Editing a nanobody against a bacterial helix-turn-helix regulator

Our starting design is a nanobody that rests all three of its binding loops, CDR1, CDR2 and CDR3, against a bacterial helix-turn-helix transcriptional regulator, or possibly just one domain of it. Every structure here is a prediction, and every statement about binding is inferred from those predictions, with nothing measured.

The target sequence is: MTRKAVNNDLLVQLEEVLNNYFTTETTLNKGLPSVQDIAHKVNLSPSYLSDLLRNTTGQNAQQYIQNHLIERAKELLSTTNLSVSEIAYQLGFEYSQSFSKLFKKNTKQTPLEYRQSFN

The starting nanobody is: QVQLQESGGGLVQAGGSLRLSCAASGNTSGISRSGWYRQAPGKEREFVAGIAGRGTFYADSVKGRFTISRDNAKNTVYLQMNSLKPEDTAVYYCAAGDSVEGRWYWGQGTQVTVSS

Predicted starting complex, target first:
């Protein structure tokens, strides 16, 4: 197995870990994942994980995790009637305003504006 | 393992107030998030309020009327419900997340009935 193929297999595993983190009640119970939390789950050091993601995706580890959070938020906004406050709570935010700010920064829309685009 | 017990429900006139309590027992050291949900007859269970660290969260329908708080010394979470309306009538459930075990626990529920 080549080094590129090993790195691709590792990225698949990482994506599965992240998807499971955000699609189960893990954020509700444990809060937002840190880079250290995710690195531990895939048996990598935080620095190695960060280097891997930079070299293979062009993203730092925090941005990679944040992108998965935003995609999960989009899914909840479009497929459920959960309030914005409940979504922030479920996704592990300590403050609802922190979720709304992050969502708008990444999507250029408030969570409510995004939801209304599907009605 | 964590057990949650609600108390403080009952019958109250519209405009009145109630305070619900949720006492946690067992291995409570991992509890980091707590909340209140409610379920009216024929409806899905819905979020009412949550507390995570120092932050609080409220459903739009209760914001400004309900206040969630926590007494860590007593392992008890409270929901102060003011200006109650008939549409607040539901069974209210306490819930808590154990960050160590990664489990979400529910209480048995307490009935709140608001008469007009």
């Amino acid at each position: 197995m080549t080094r590129k193929a090993v790195n691709n297999d590792l990225l698949v595993q990482l994506e599965e870990v992240l998807n499971n983190y955000f699609t189960t009640e893990t954020t509700l119970n444990k809060g937002l994942p840190s880079v250290q939390d995710i690195a531990h789950k895939v048996n990598l050091s935080p620095s190695y994980l960060s280097d891997l993601l930079r070299n293979t995706t062009g993203q730092n580890a925090q941005q990679y995790i944040q992108n998965h959070l935003i995609e999960r938020a989009k899914e909840l906004l479009s497929t459920t009637n959960l309030s914005v406050s409940e979504i922030a709570y479920q996704l592990g935010f300590e403050y609802s305003q922190s979720f709304s700010k992050l969502f708008k920064k990444n999507t250029k829309q408030t969570p409510l504006e995004y939801r209304q685009s599907f009605n | 393992q964590v057990q949650l017990q609600e108390s403080g429900g009952g019958l109250v006139q519209a405009g009145g107030s109630l305070r619900l309590s949720c006492a946690a027992s067992g291995n409570t050291s991992g509890i980091s998030r707590s909340g209140w949900y409610r379920q009216a007859p024929g409806k899905e269970r819905e979020f009412v309020a949550g507390i995570a660290g120092r932050g609080t969260f409220y459903a739009d329908s209760v914001k400004g009327r309900f206040t969630i708080s926590r007494d860590n010394a007593k392992n008890t979470v409270y929901l102060q419900m003011n200006s109650l309306k008939p549409e607040d009538t539901a069974v209210y459930y306490c819930a808590a997340g154990d960050s160590v075990e990664g489990r979400w626990y529910w209480g048995q529920g307490t009935q709140v009935t608001v008469s007009s």

Residues are numbered sequentially along each chain, without an antibody numbering scheme. In CDR1, the side chain of Arg33 hydrogen-bonds to the target's backbone at Leu28, Tyr89 and Phe93, and the backbone of Ser34 bonds to target Tyr89. Framework residue Phe47 lies against the target's Glu86 and Tyr89. In CDR2, Phe57 covers target Ala88, Tyr89, Glu94, Tyr95 and Ser96, while the backbones of Arg54 and Tyr58 bond to target Glu94 and Ser85, respectively. CDR3 meets a separate helical stretch, where the backbone of Gly102 bonds to target Asn29 and Trp104 leans on target Leu28 and Asn29.

What happens if we make S32R in CDR1 together with F57D in CDR2? The design is predicted to bind far worse than the start, and it has no reliable pose. The binder's Ser32 only grazes target Asn29, whereas Phe57 covers a broad patch around target Tyr89. Replacing that ring with a small acid near target Glu94 is the likelier culprit, though the pair cannot be separated.

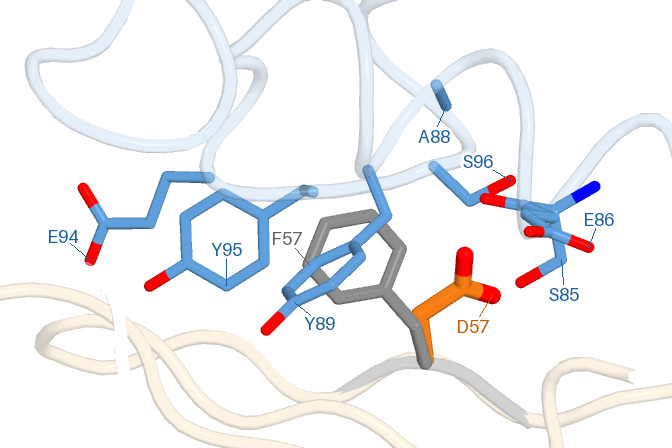
F57D laid onto the earlier pose near target Ala88, Tyr89 and Glu94, with the old side chain gray, the new one orange and target residues blue, as in all close-ups. These views use one predicted model apiece and draw its polar contacts as dashes; only those that persist from model to model count as bonds in the text.

How does CDR3 take G97N and R103N together? The modelled interaction gets much weaker, and the nanobody cannot be placed with confidence. Both original residues merely brush target Asn29, so lost contacts explain little. The loop may depend on one or both for its shape.

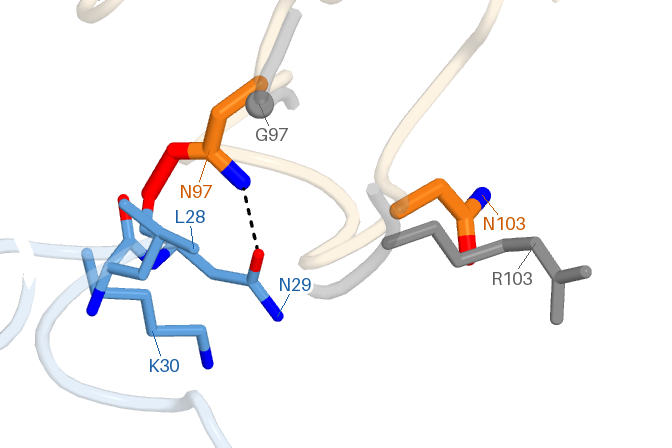
G97N and R103N beside target Leu28, Asn29 and Lys30.

What does a single added methyl group do, with G55A in CDR2? It is predicted to destabilize the complex severely, leaving no trustworthy pose. The binder's Gly55 has only faint contact with target Glu94 and Tyr95. Glycine can adopt backbone angles that are costly for other residues, and this loop may need that freedom.

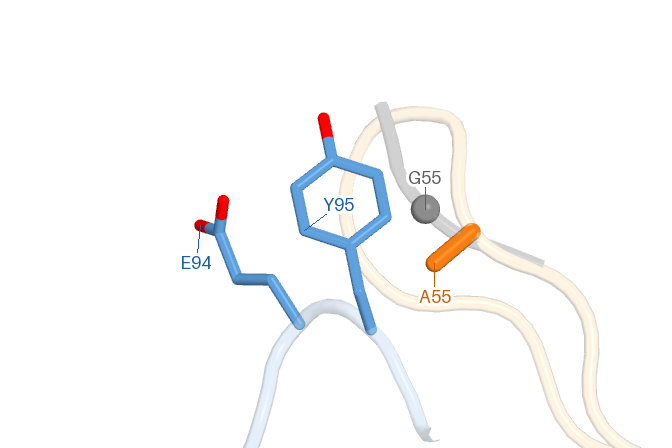
G55A beside target Glu94 and Tyr95.

And if we try Y58V, further along CDR2? Predicted binding is about the same, and we keep the starting design. The binder's Tyr58 bonds to target Ser85 through its backbone, and valine makes the same bond, so the ring appears to add little.

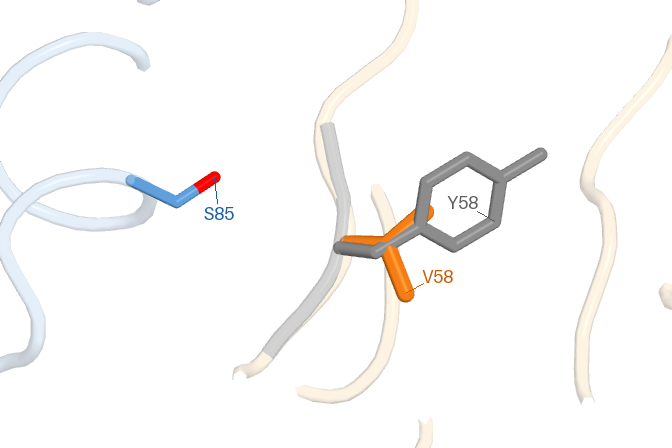
Y58V beside target Ser85.

What should we expect from R33W in CDR1 with D98L in CDR3? This design is predicted to bind much worse, and its placement becomes uncertain. The binder's Arg33 donates hydrogen bonds to the backbone of both target segments, a reach that a rigid tryptophan is unlikely to match. Asp98 hardly meets target Asn29, so suspicion falls on losing the arginine, without proof.

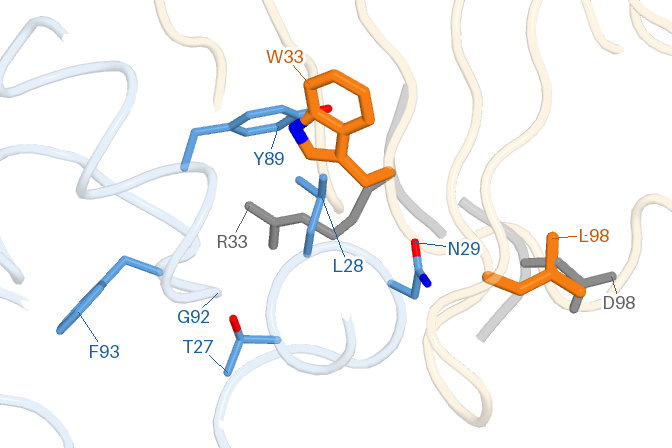
R33W and D98L laid onto the earlier pose, near target Leu28, Asn29, Tyr89, Gly92 and Phe93.

How does an aromatic ring fare in CDR2, with G55Y? The modelled interaction gets far weaker, and no dependable pose emerges. Tyrosine could in principle stack on target Tyr95, which the binder's Gly55 just reaches. Since alanine fares as badly, the trouble is probably having any side chain here.

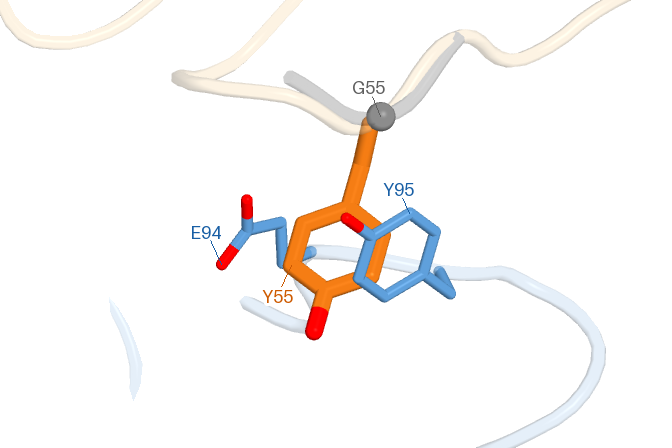
G55Y laid onto the earlier pose, near target Glu94 and Tyr95.

What about G102N in CDR3? It is predicted to bind better, and this becomes the best design so far. The binder's Asn102 keeps the backbone hydrogen bond that glycine makes to target Asn29, adds a side-chain bond to the same residue, and rests against target Lys30. A neutral amide can both donate and accept hydrogen bonds, which plausibly suits this polar patch.

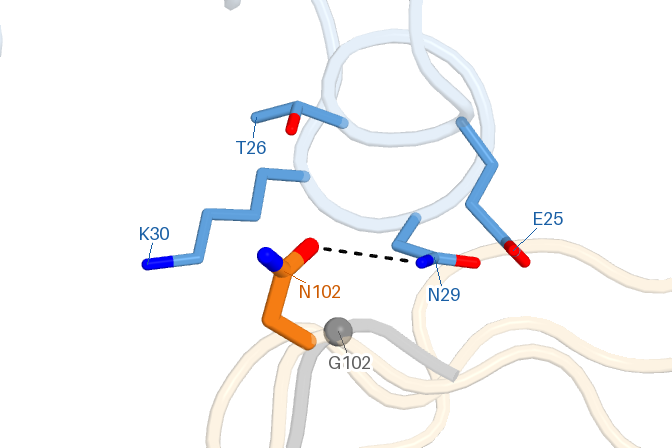
G102N among target Glu25, Thr26, Asn29 and Lys30.

With Asn102 carried forward, what does G97P do in the same loop? It is predicted to destabilize the complex greatly. Proline sits against target Asn29, which glycine only skims, and the binder's Arg54 gains contact with target Tyr95, but Trp104 loses its contact with Asn29. The rigid ring may distort CDR3, which fits the earlier hint that position 97 needs flexibility.

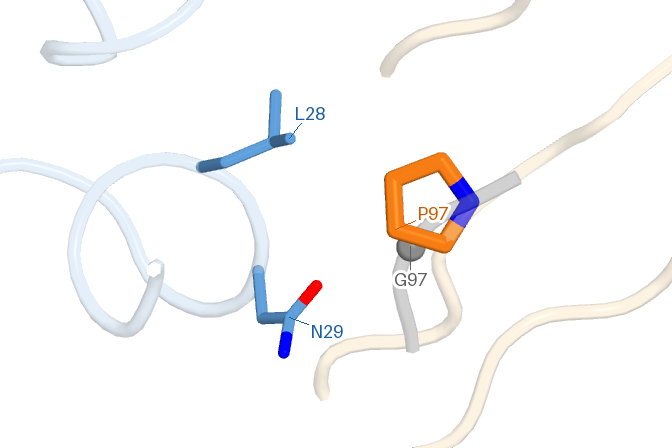
G97P beside target Leu28 and Asn29.

Where does T56N in CDR2 take us? The design is predicted to bind worse than the best design so far. The binder's Thr56 lightly touches target Glu94, while asparagine finds no consistent partner. The binder's Ala52 gains contact with target Tyr89, but the backbone bond from Arg54 to target Glu94 disappears, suggesting that threonine helps position the loop.

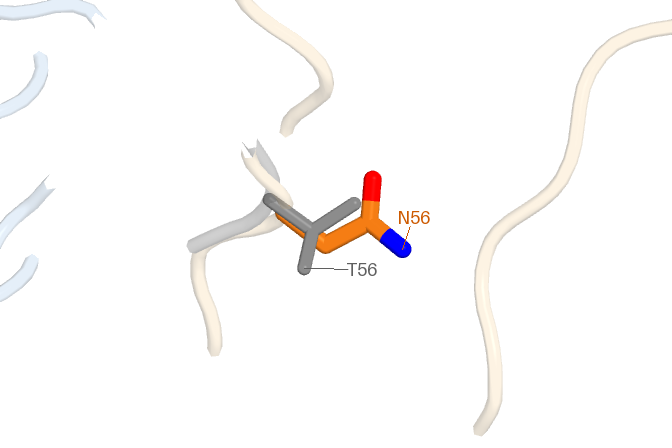
T56N, with no target residue near enough to be drawn.

What if we make N102R in CDR3? The modelled interaction gets much weaker. Arginine still lies against target Lys30, but it gives up asparagine's hydrogen bonds to target Asn29 and brings a positive charge close to target Lys30 and Lys41. Repulsion and lost bonds are a reasonable explanation, and the binder's Arg54 also lets go of target Glu94.

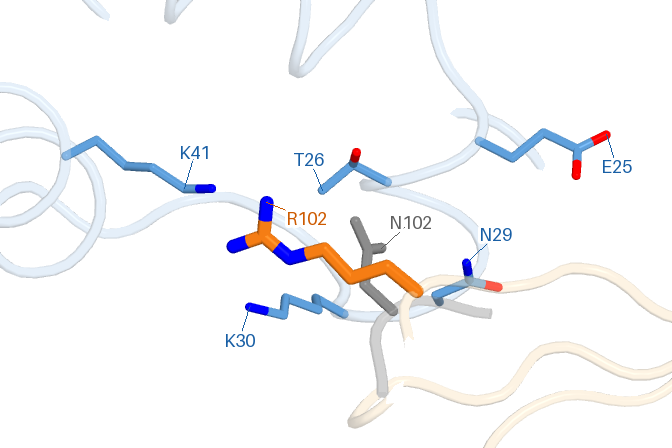
N102R among target Thr26, Asn29, Lys30 and Lys41.

How do S32G and S34M work out together in CDR1? The pair is predicted to stabilize the complex, giving a new best design so far. Going in, the binder's Ser32 bonds to the backbone of target Asn29, and glycine drops that bond. Met34 keeps serine's backbone bond to target Tyr89. Elsewhere, the binder's Arg33 loses its bond to the Tyr89 backbone and Trp104 slips off Asn29. These contacts do not explain the gain, and neither edit can be credited alone.

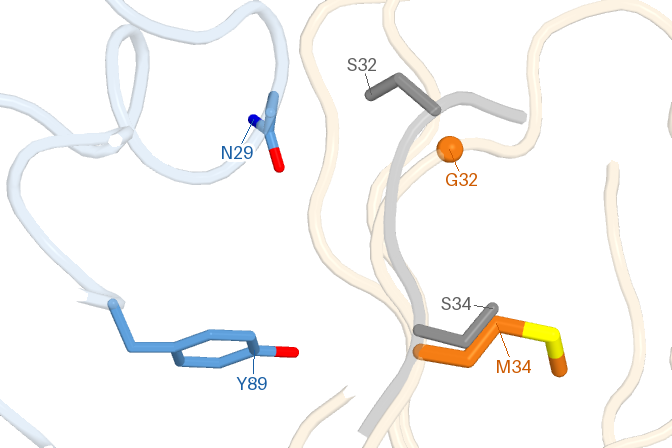
S34M and S32G near target Asn29 and Tyr89.

Building on Gly32, Met34 and Asn102, what comes of I51F in CDR2? It is predicted to bind far worse. Neither isoleucine nor phenylalanine does more than graze target Tyr89, yet the interface rearranges. The binder's Arg33, Ala52 and Phe57 pick up contacts, while Met34, Arg54 and Asn102 lose their backbone bonds to target Tyr89, Glu94 and Asn29, respectively. The larger ring may shift the loops from within the nanobody.

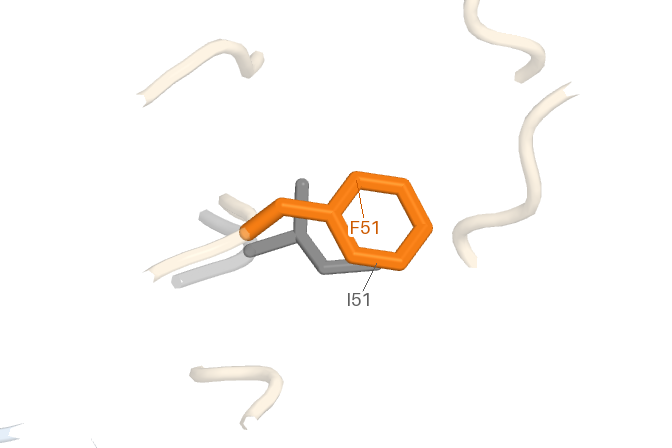
I51F, with no target residue close enough to appear.

What follows from G50V in CDR2 with R103S in CDR3? The modelled interaction gets far weaker, with no convincing pose. The binder's Gly50 is only marginally in contact with target Tyr89, as Arg103 is with target Asn29. Valine may crowd the interface, or the arginine may support CDR3, but Arg103 is never changed alone, so we cannot say which.

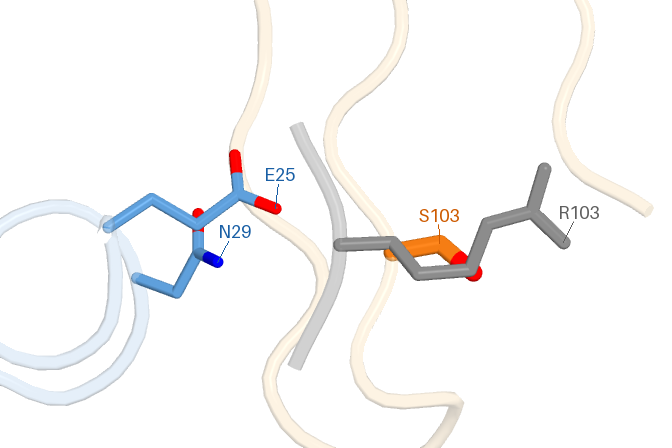
R103S laid onto the earlier pose, near target Glu25 and Asn29.

What does F57Q do on its own in CDR2? It is predicted to destabilize the complex severely, and the pose is no longer well defined. Glutamine is flexible and polar, a poor substitute for a flat ring spread across target Ala88, Tyr89 and Glu94 through Ser96. This isolates position 57 and suggests that losing the ring could account for the earlier F57D result without any help from charge.

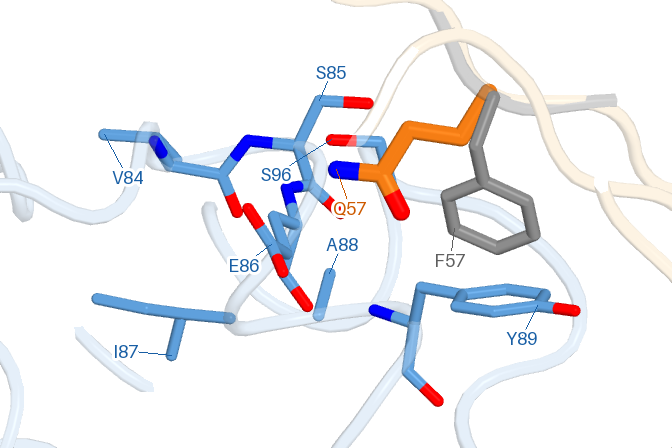
F57Q laid onto the earlier pose, among target Ser85, Ala88, Tyr89 and Ser96.

How about a small polar residue in CDR2, with G55S? This design is predicted to bind much worse. Serine bonds to the backbone of target Glu94 and meets target Tyr95, and the binder's Arg33 regains its bond to the target's Tyr89 backbone. However, the binder's Arg54 and Asn102 lose their backbone bonds to target Glu94 and Asn29. As with alanine and tyrosine, a side chain here seems to disturb the loop, even when it makes contacts of its own.

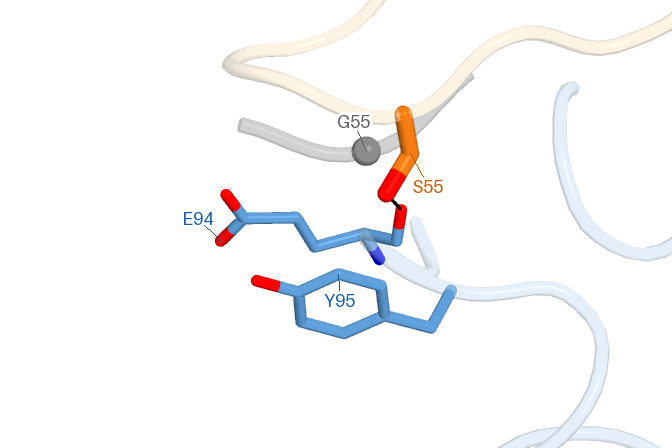
G55S beside target Glu94 and Tyr95.

What is the effect of M34F in CDR1 plus R54N in CDR2? The modelled interaction gets weaker. The binder's Phe34 retains the backbone bond to target Tyr89, but Asn54 loses arginine's backbone bond to target Glu94 and only brushes target Tyr95. The binder's Arg33 also trades its contacts with target Leu28, Gly92 and Phe93 for a bond to the Tyr89 backbone. These losses probably matter, though either edit could cause them.

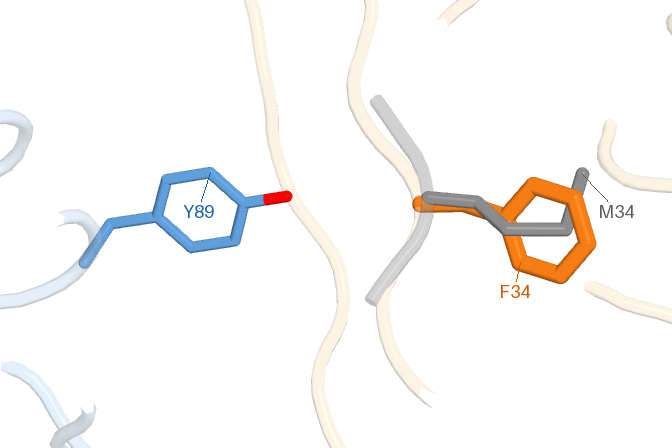
M34F beside target Tyr89.

What do we get from Y58P in CDR2 and S99G in CDR3? Predicted binding is essentially unchanged, so neither edit is kept. Even proline preserves the backbone bond to target Ser85, implying that the binder supplies its carbonyl oxygen. The binder's Ser99 lies against target Lys30, and glycine bonds to that residue through its backbone, a gain perhaps offset by Arg54 losing its bond to target Glu94.

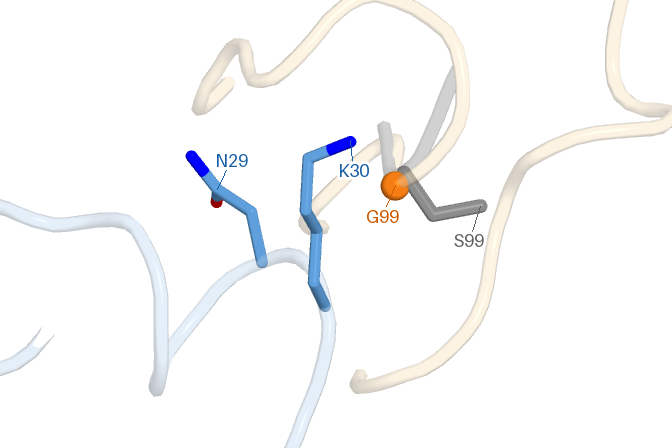
S99G beside target Asn29 and Lys30.

What happens with G53R in CDR2? It is predicted to stabilize the complex and becomes the best design so far. Where glycine scarcely reaches target Glu94, Arg53 forms a backbone hydrogen bond to it. The binder's Gly55 adds another, and Ala52 settles against the same glutamate. A positive charge may be welcome near this acid, but no salt bridge appears, so a better-seated loop is the more direct reading.

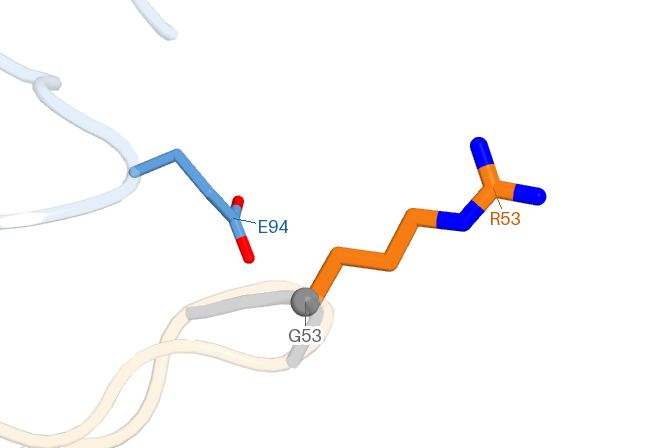
G53R beside target Glu94.

With Arg53 in place, how do D98S and S99E fare in CDR3? The modelled interaction stays about as strong, and the edits are not carried forward. The binder's position 98 still just skims target Asn29, and Glu99 rests on target Lys30 as serine does. We might expect a salt bridge with that lysine, but none is seen.

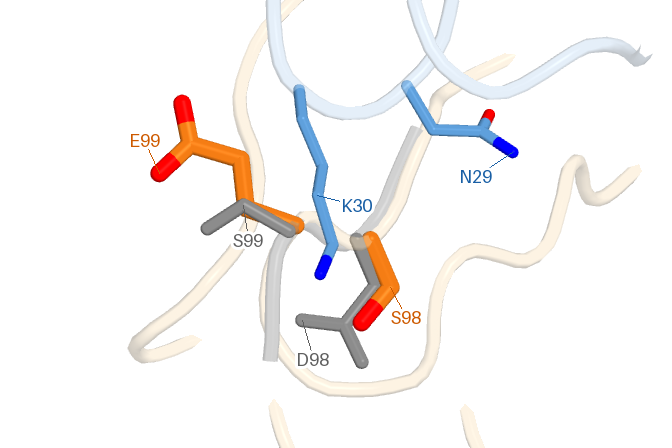
S99E and D98S near target Asn29 and Lys30.

The best design overall is therefore the one completed by G53R, which also carries G102N, S32G and S34M. It is predicted to bind far better than the start, and its interface is modelled with confidence.

Its sequence is: QVQLQESGGGLVQAGGSLRLSCAASGNTSGIGRMGWYRQAPGKEREFVAGIARRGTFYADSVKGRFTISRDNAKNTVYLQMNSLKPEDTAVYYCAAGDSVENRWYWGQGTQVTVSS

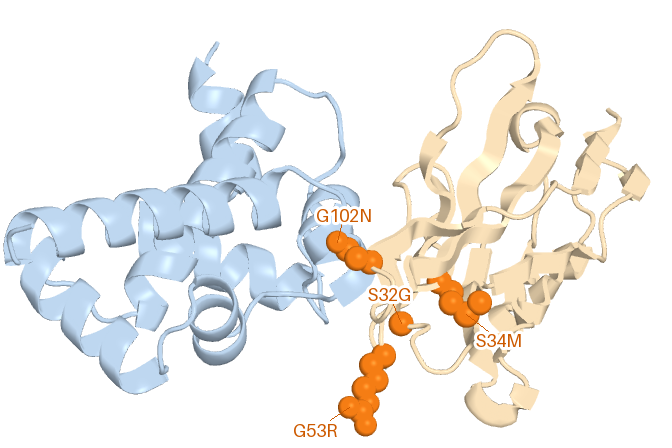
The whole final complex, with the target pale blue, the binder pale orange and the side chains that differ from the start as orange spheres.

So what does this target want from a binder? Around target Tyr89, the predictions favor an aromatic ring at binder position 57, with Phe47 alongside, and an arginine at 33 that bonds to the exposed backbone of target Gly92 and Phe93. At target Glu94, they favor backbone hydrogen bonds from binder residues 53 to 55, best achieved here with Arg53, Arg54 and Gly55. On the target's helix from Glu25 to Lys30, they favor a neutral amide at binder position 102, which in the final design bonds to Thr26 and Asn29, with Trp104 resting on Glu25, Leu28 and Tyr89. The binder's Gly32 and Met34 are favored as a pair, while positions 58, 98 and 99 look tolerant.

The predictions disfavor a polar replacement for the binder's Phe57, a positive charge at 102 near the target's lysines, extra bulk at 51, and giving up Gly55, Thr56 or Gly97. Those last residues hardly touch the target, yet they appear to hold the loops where the main contacts can form.